Nanobody side chains at the surface of a bacterial lysozyme

The target was a lysozyme from Acetobacteraceae: MDTSHLAFALISHFEGCRLKPYRCPAGRWSIGYGATRLMDGSAVSQTTKPLTQSDADTLLRRNIATLNDQVAALTAGHALQPYQMAALISFSYNVGITGLKTSTLLRRLLMDDLQGAADEFLRWDKMHLADGSVMESPGLLRRREAERSMFLGQNARS

The starting nanobody, numbered sequentially along its chain, was: QVQLVESGGGLVQPGGSLRLSCVDSRSLLVLANMNWYRQAPGKERELVAALSFFGSTNYADSVKGRFTISRDNAKNTVYLQMRDLKPEDTAVYYCNLELVFLEEEDPWGQGTQVTVSS

The two are predicted to dock like this:
Amino acid sequence: MDTSHLAFALISHFEGCRLKPYRCPAGRWSIGYGATRLMDGSAVSQTTKPLTQSDADTLLRRNIATLNDQVAALTAGHALQPYQMAALISFSYNVGITGLKTSTLLRRLLMDDLQGAADEFLRWDKMHLADGSVMESPGLLRRREAERSMFLGQNARS
Amino acid sequence: QVQLVESGGGLVQPGGSLRLSCVDSRSLLVLANMNWYRQAPGKERELVAALSFFGSTNYADSVKGRFTISRDNAKNTVYLQMRDLKPEDTAVYYCNLELVFLEEEDPWGQGTQVTVSS
């Protein structure tokens, strides 16, 4: 099972897909599977033309490839399984690569504390709204639980 | 709600072959253990073949050496290749995905009929 297929499946499941521009809860213009930039690098705006489903999928695959390189650089020197990489990519897609880079999750991973790193996913259950407020999100927690289970290679229901 | 769709069933003579397909429209197959079950009239549903997320296979004793489970991730499809079919293989065959990383209902197909008769 390769990293990109796993990451695509996990991200697309939790992000859903909208083919027209929309405002995310944080107030950013988004399209497809939550992308804020198009294939050409331009920012999504109210006037961005709708995507086809194929366009949205291609955009997600490009963003996964970029994150794969970035996560690989941050975890250099650690041999990770494809499902571990996919979990980190899904996490970084949602919280941002800087979020991973500065996280306790990454620090514990780099110290070979894999169980401790896995448990750190669960702490990232807060939604940051456009008005500056922060709230707990059961939906984000479900996503973090799936990412933790994949990182550990464990059945979420056992 | 995403559905699994089985196909490839039919009427075949003893000793014949069929290949069943199960298509997953939501692309969840890569996140699942894949199972084929069958149910003959008046009998309980039984596991026939399984392919785990990590690639291991398991078969009912009655079909070992005759049936092969496989997958094609690019087509979102799981297969059951059935060879040397016998009258006792007559049943409705169902595919099922046992989701591994997601806490959601495991999807089931509607079933496809296999009838082995001379």

All structures and effects here were computed, and none was confirmed by experiment.

The first mutant changed the nanobody's leucine 102 to glycine. This CDR3 leucine lay against the target's His13 and Phe14, and removing it was predicted to diminish binding sharply. No reliable bound arrangement emerged. Glycine has no side chain, so it probably left those helical aromatic residues without a nonpolar partner.

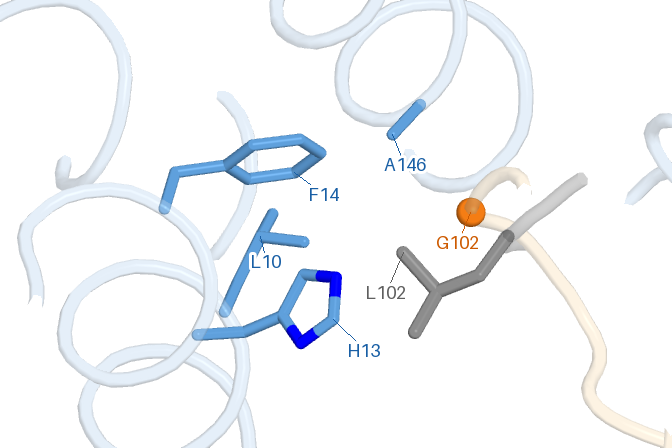
Leucine 102 to glycine is overlaid on the earlier pose, with the old residue gray, the new one orange, and target Leu10, His13, Phe14 and Ala146 blue. Each close-up shows one of several predicted models, with close polar atoms joined by dashes; the description keeps to bonds found in a majority of the models.

Next door in CDR3, again from the starting design, came phenylalanine 101 to glutamine. The ring had rested on target Ser149, Met150 and Gly153. Predicted binding diminished greatly, and the nanobody could not be placed with confidence. A polar amide was presumably a poor match for the greasy methionine.

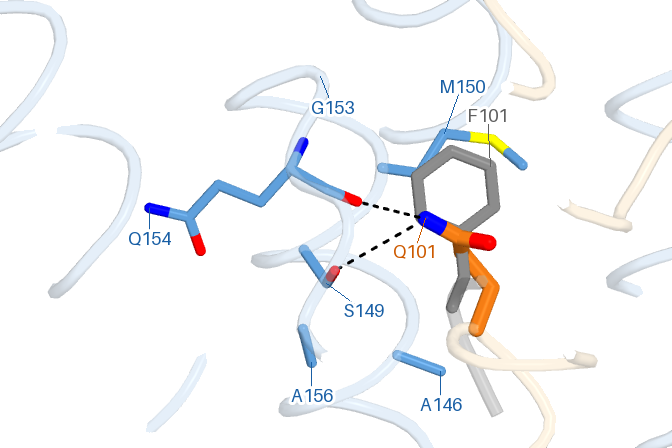
Phenylalanine 101 to glutamine is shown near target Ser149, Met150 and Gly153.

Changing leucine 102 to glutamine revisited the contact with target His13 and Phe14. This was predicted to diminish binding severely, and the pose became uncertain. Glutamine is roughly as large as leucine, which suggested that this spot needed nonpolar character as well as bulk.

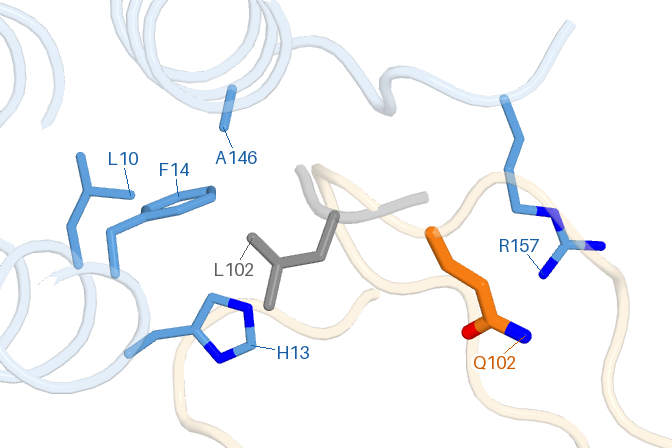
Leucine 102 to glutamine appears beside target Leu10, His13 and Phe14.

Another mutant combined serine 56 to glycine in CDR2 with leucine 99 to proline, valine 100 to leucine and leucine 102 to isoleucine in CDR3. Ser56 had no lasting target contact, Leu99 grazed target Asn155 and Arg157, and Leu102 covered target His13 and Phe14. Val100 leaned on target Asn155 and shared a backbone hydrogen bond with Ala156. Together the changes were predicted to diminish binding greatly, leaving no trustworthy pose. Proline may have distorted the loop, or isoleucine may have fitted badly, but no single change could be blamed.

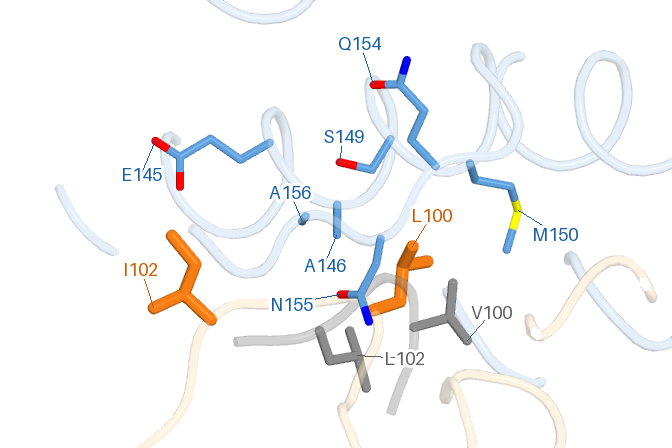
Valine 100 to leucine and leucine 102 to isoleucine are drawn with target residues including Met150, Asn155 and Ala156.

Then came phenylalanine 101 to leucine, at the position facing target Ser149, Met150 and Gly153. Binding was predicted to diminish steeply, with no dependable placement of the nanobody. Hydrophobicity alone was apparently insufficient, and in this version of the loop the ring's shape seemed to matter.

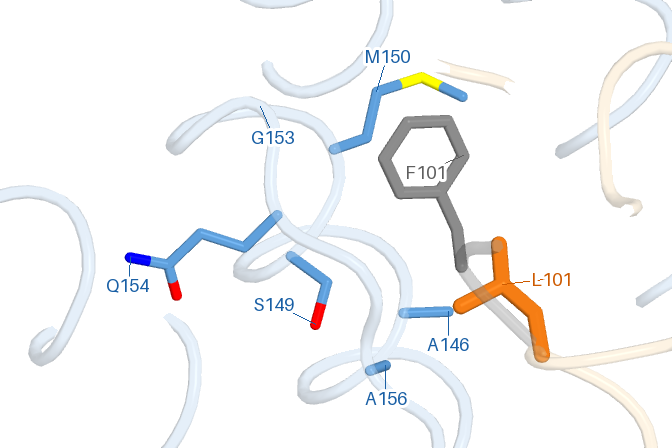
Phenylalanine 101 to leucine is seen with target Ala146, Ser149, Met150 and Gly153.

Farther along CDR3, aspartate 106 to glutamate lengthened a side chain that formed a salt bridge with target Arg157. The change was predicted to diminish binding. Glu106 kept the negative charge but held no steady contact, perhaps because its extra methylene carried the carboxylate out of position.

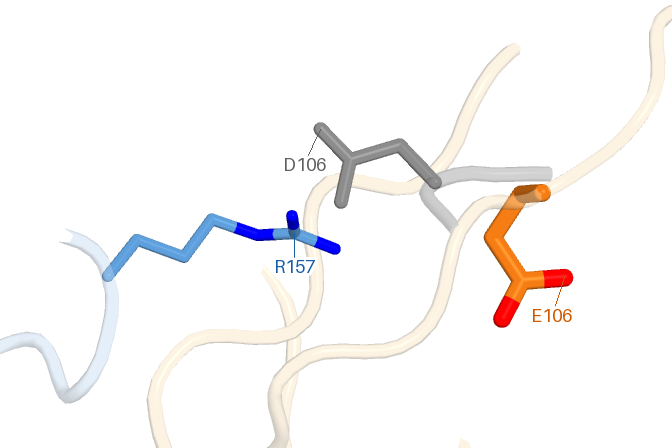
Aspartate 106 to glutamate is shown with target Arg157.

Phenylalanine 101 to serine put a small hydroxyl side chain where the ring had met target Ser149, Met150 and Gly153. The prediction was greatly diminished binding, without a convincing complex. Serine probably offered too little nonpolar surface to cover the methionine. The starting design remained the running best.

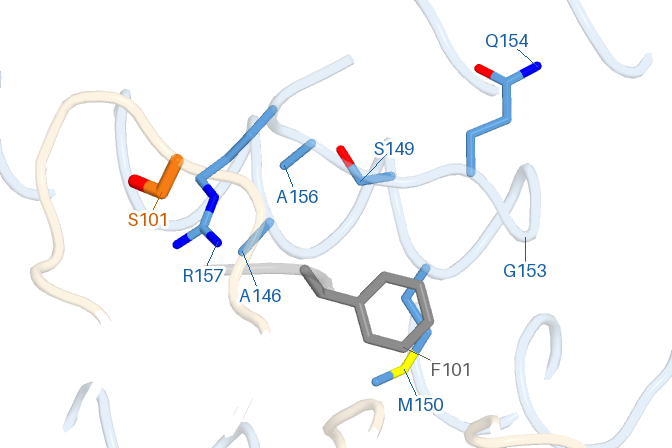
Phenylalanine 101 to serine is superimposed on the earlier pose near target Ser149, Met150 and Gly153.

Glutamate 103 to arginine reversed a CDR3 charge that had sat close to the target's likewise negative Glu145. This was predicted to boost binding, and the mutant became the running best. Arg103 lay against target Ala156 and hydrogen bonded to its backbone. The gain plausibly came from both relieving repulsion and adding an attachment.

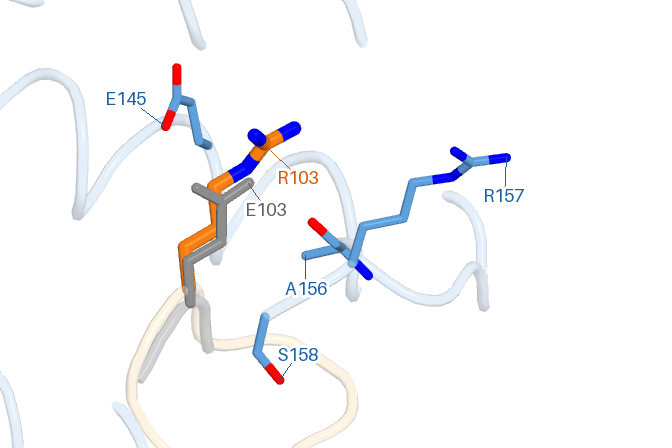
Glutamate 103 to arginine appears with target Glu145, Ala156 and Arg157.

With Arg103 carried forward, phenylalanine 101 to valine shortened the side chain on target Ser149, Met150 and Gly153. Predicted binding diminished sharply. Val101 touched target Ala146 and Met150, while the nanobody's Leu28 lost contact with target His13. The smaller residue may have altered how this nanobody sat, with effects reaching CDR1.

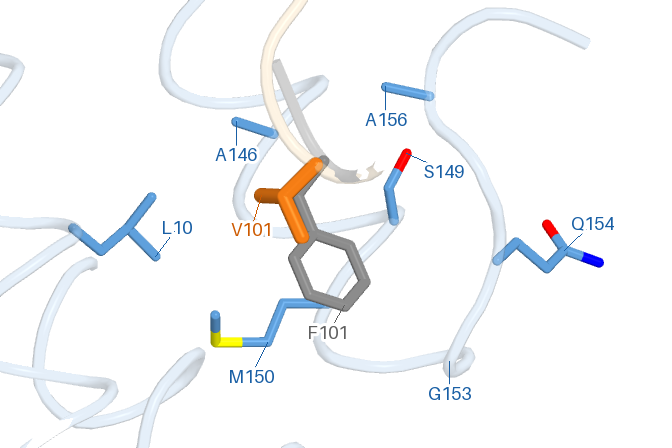
Phenylalanine 101 to valine is drawn among target Ala146, Ser149, Met150 and Gly153.

Valine 100 to phenylalanine enlarged the residue that touched target Asn155 and paired with the backbone of Ala156. Binding was predicted to stay about the same, so the running best kept valine. The ring preserved both interactions and also reached target Gln154, but that extra surface apparently added little by itself.

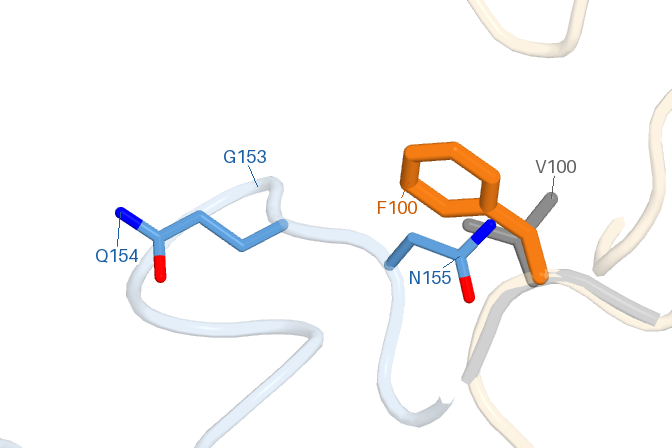
Valine 100 to phenylalanine is shown alongside target Gly153, Gln154 and Asn155.

Leucine 99 to tryptophan replaced a CDR3 residue that by now only brushed target Asn155. A boost in binding was predicted, and Trp99 joined the running best. It made a hydrogen bond involving backbone with target Arg157. Elsewhere, the nanobody's Leu28, Val30 and Glu104 gained packing against target Ala9, Leu6 and His13, respectively. The bulky indole may have helped the loops settle against that helix.

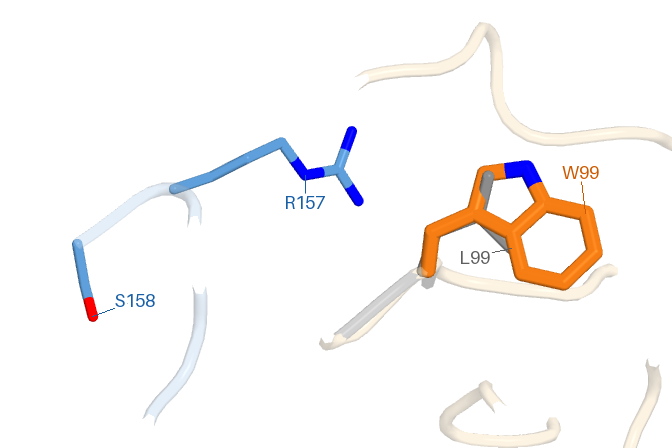
Leucine 99 to tryptophan is seen beside target Arg157 and Ser158.

The next mutant joined methionine 34 to leucine, serine 56 to glycine, valine 100 to phenylalanine and phenylalanine 101 to valine. Met34 in CDR1 and Ser56 had no persistent target contact. Val100 met target Asn155 and Ala156, while Phe101 covered target Ser149, Met150 and Gly153. The combination was predicted to boost binding, and all four changes entered the running best.

Leu34 and Gly56 still made no steady contact. Phe100 kept the backbone bond and spread across target Gly153, Gln154 and Asn155, while Val101 held target Ser149 and Met150. The nanobody's Phe53 also reached target Met150, although Glu104 lost its packing on target His13. Alone, on the previous running best, Val101 had been damaging and Phe100 neutral. Nearby rings may now have covered the surface that valine vacated, but their role could not be separated from the other changes or the presence of Trp99.

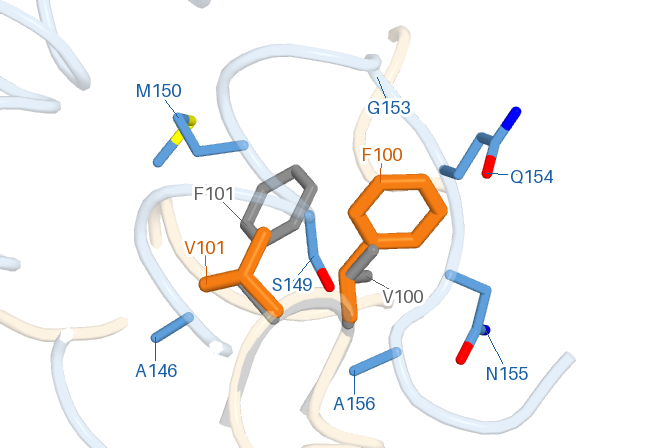
Phenylalanine 101 to valine and valine 100 to phenylalanine appear with target Ser149, Met150, Gly153, Gln154 and Asn155.

In CDR2, phenylalanine 53 to valine removed a ring lying against target Met1, Leu6 and Met150. Binding was predicted to diminish. Val53 merely skimmed target Met1, which also lost the nanobody's Phe54 and gained its Val30. Valine was probably too short to span this hydrophobic patch.

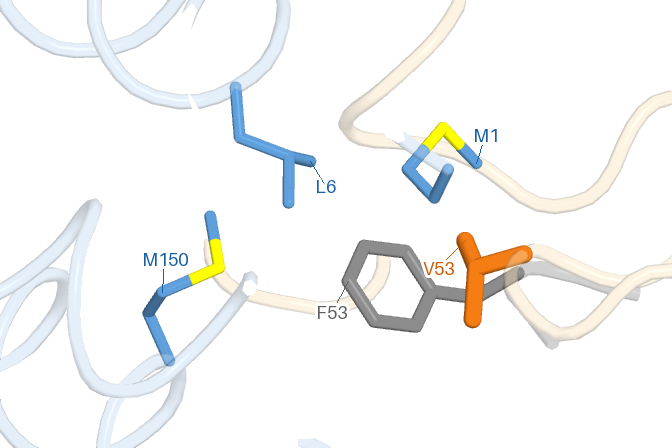
Phenylalanine 53 to valine is shown with target Met1, Leu6 and Met150.

Arginine 103 to isoleucine replaced the residue that touched target Ala156 and bonded to its backbone. This was predicted to diminish binding greatly. Ile103 took over target His13 and Phe14 from the nanobody's Leu102, and Glu104 lost its hydrogen bond to that histidine. New contacts from nanobody Arg26 to target His13 and from Val101 to target Ala146 did not compensate. A second hydrophobic residue seemed to have competed for the leucine's place and shifted the loop.

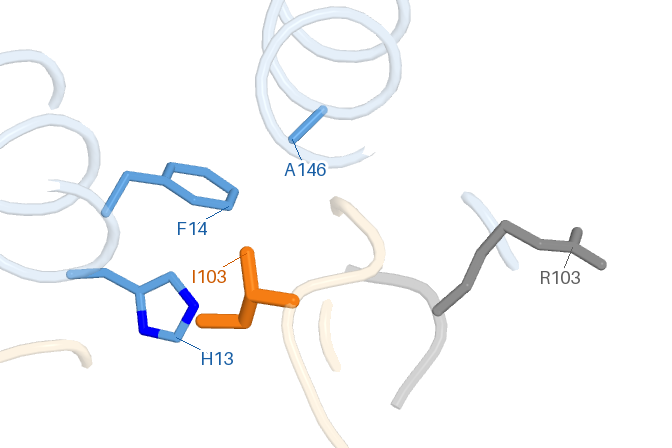
Arginine 103 to isoleucine is drawn near target His13, Phe14 and Ala146, with the old binder overlaid on the new pose.

Phenylalanine 100 to proline altered the residue that lay along target Gly153 through Asn155 and bonded to Ala156. Predicted binding diminished severely. Pro100 touched only target Asn155, while the nanobody's Leu28 left target Ala9 and its Phe53 and Phe54 left target Met1. Proline lacks an amide hydrogen and restricts the chain, which likely explained the lost backbone pairing.

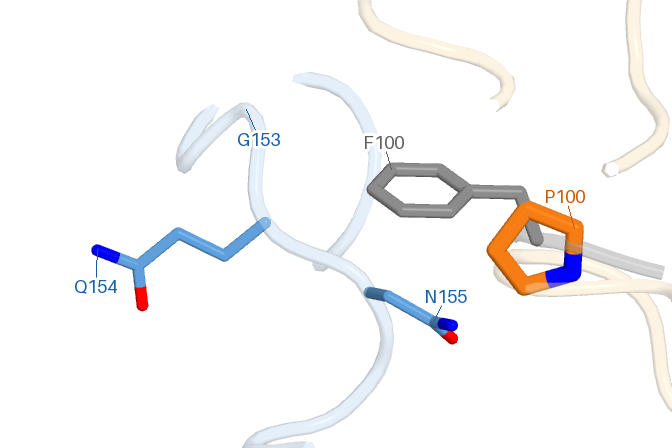
Phenylalanine 100 to proline is seen with target Gly153, Gln154 and Asn155.

In CDR1, serine 27 to tyrosine enlarged a residue in glancing contact with target Ala9. Predicted binding was essentially unchanged, and the running best kept serine. Tyrosine likewise only grazed the alanine, although the nanobody's Glu104 lost a backbone hydrogen bond with target Arg157. Position 27 was probably too peripheral for a ring to help.

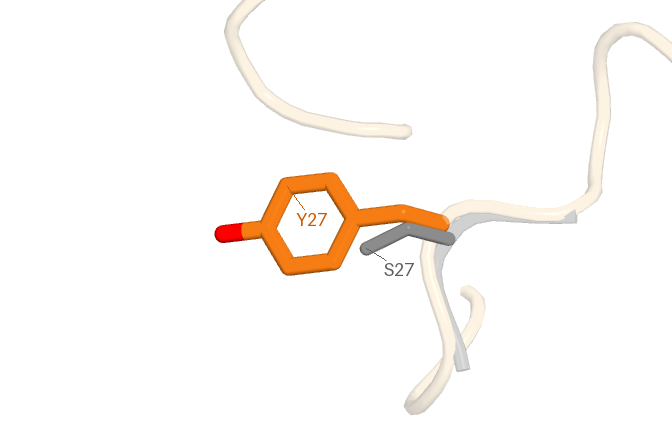
Serine 27 to tyrosine is shown with no target residue near enough to draw.

Also in CDR1, leucine 31 to phenylalanine added bulk against target Ala9 and Leu10. The change was predicted to diminish binding drastically, and no credible pose remained. There were no contacts to explain this, but a rigid ring may have crowded the helix where leucine had fitted.

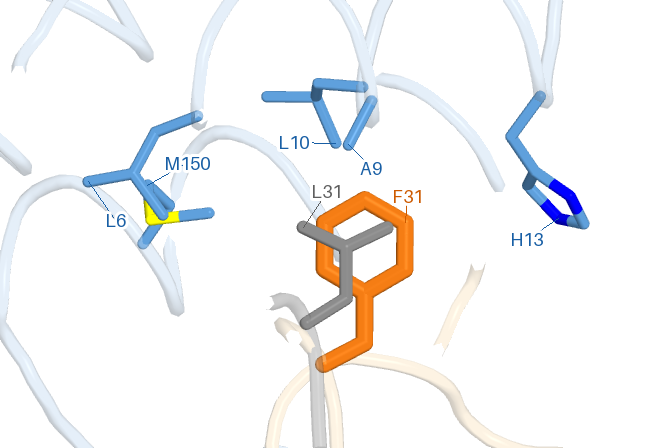
Leucine 31 to phenylalanine appears near target Leu6, Ala9, Leu10 and His13.

Another mutant combined phenylalanine 54 to arginine, phenylalanine 100 to leucine, valine 101 to phenylalanine and glutamate 105 to proline. Phe54 in CDR2 had touched target Met1, Tyr83 and Gly153, Phe100 the target's Gly153 through Ala156, and Val101 its Ser149 and Met150. Glu105 had no steady partner. Binding was predicted to diminish greatly.

Neither Arg54 nor Pro105 held a target contact. Leu100 retained only target Asn155 and the backbone bond, Phe101 reached nothing beyond valine's partners, and Phe53 lost target Met150. Reduced aromatic packing was a plausible cause, though the changes could not be disentangled.

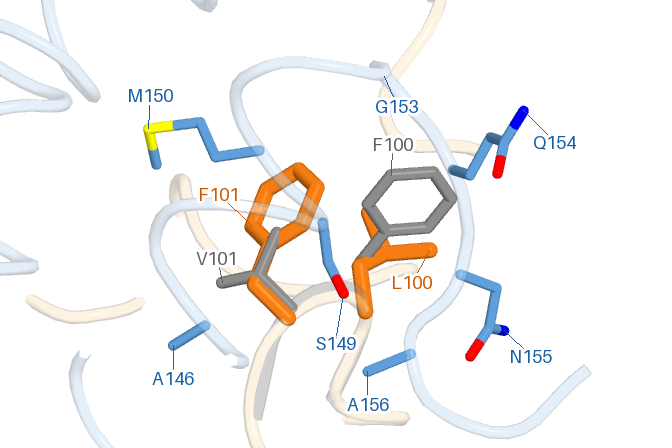
Valine 101 to phenylalanine and phenylalanine 100 to leucine are drawn with target Ser149, Met150, Asn155 and Ala156.

The best design overall carried Leu34, Gly56, Trp99, Phe100, Val101 and Arg103, which together were predicted to boost binding greatly over the start, with a confidently modelled interface. Its sequence was: QVQLVESGGGLVQPGGSLRLSCVDSRSLLVLANLNWYRQAPGKERELVAALSFFGGTNYADSVKGRFTISRDNAKNTVYLQMRDLKPEDTAVYYCNLEWFVLREEDPWGQGTQVTVSS

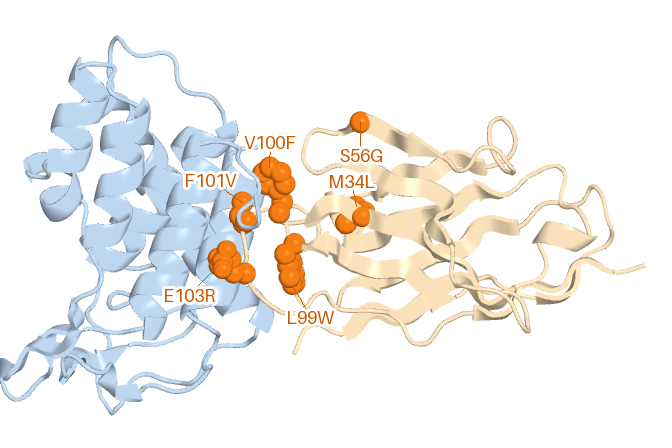
The whole final complex shows the target in pale blue and the nanobody in pale orange, with side chains that differ from the start as orange spheres.

The predictions favored a binder that covered the target's helices with well-fitted nonpolar side chains. Its aliphatic Leu28, Val30 and Leu31 lined the helix from target His5 to His13, and its Leu102 covered target His13 and Phe14. The binder's aromatic Phe53 and Phe54 spanned the patch around target Met1, Tyr83 and Met150. Binder position 101 needed a hydrophobic residue suited to its surroundings, with valine succeeding only in a combination that included Phe100.

Along the target's terminal loop, the predictions favored backbone pairing from binder position 100 and an arginine at 103 for target Ala156, with tryptophan at 99 and aspartate at 106 for target Arg157. The binder's Glu104 linked that arginine and target His13 through hydrogen bonds. The binder choices to avoid were polar residues at 101, glycine or glutamine at 102, proline at 100, glutamate or isoleucine at 103, a longer acid at 106, a ring at 31 and a short side chain at 53.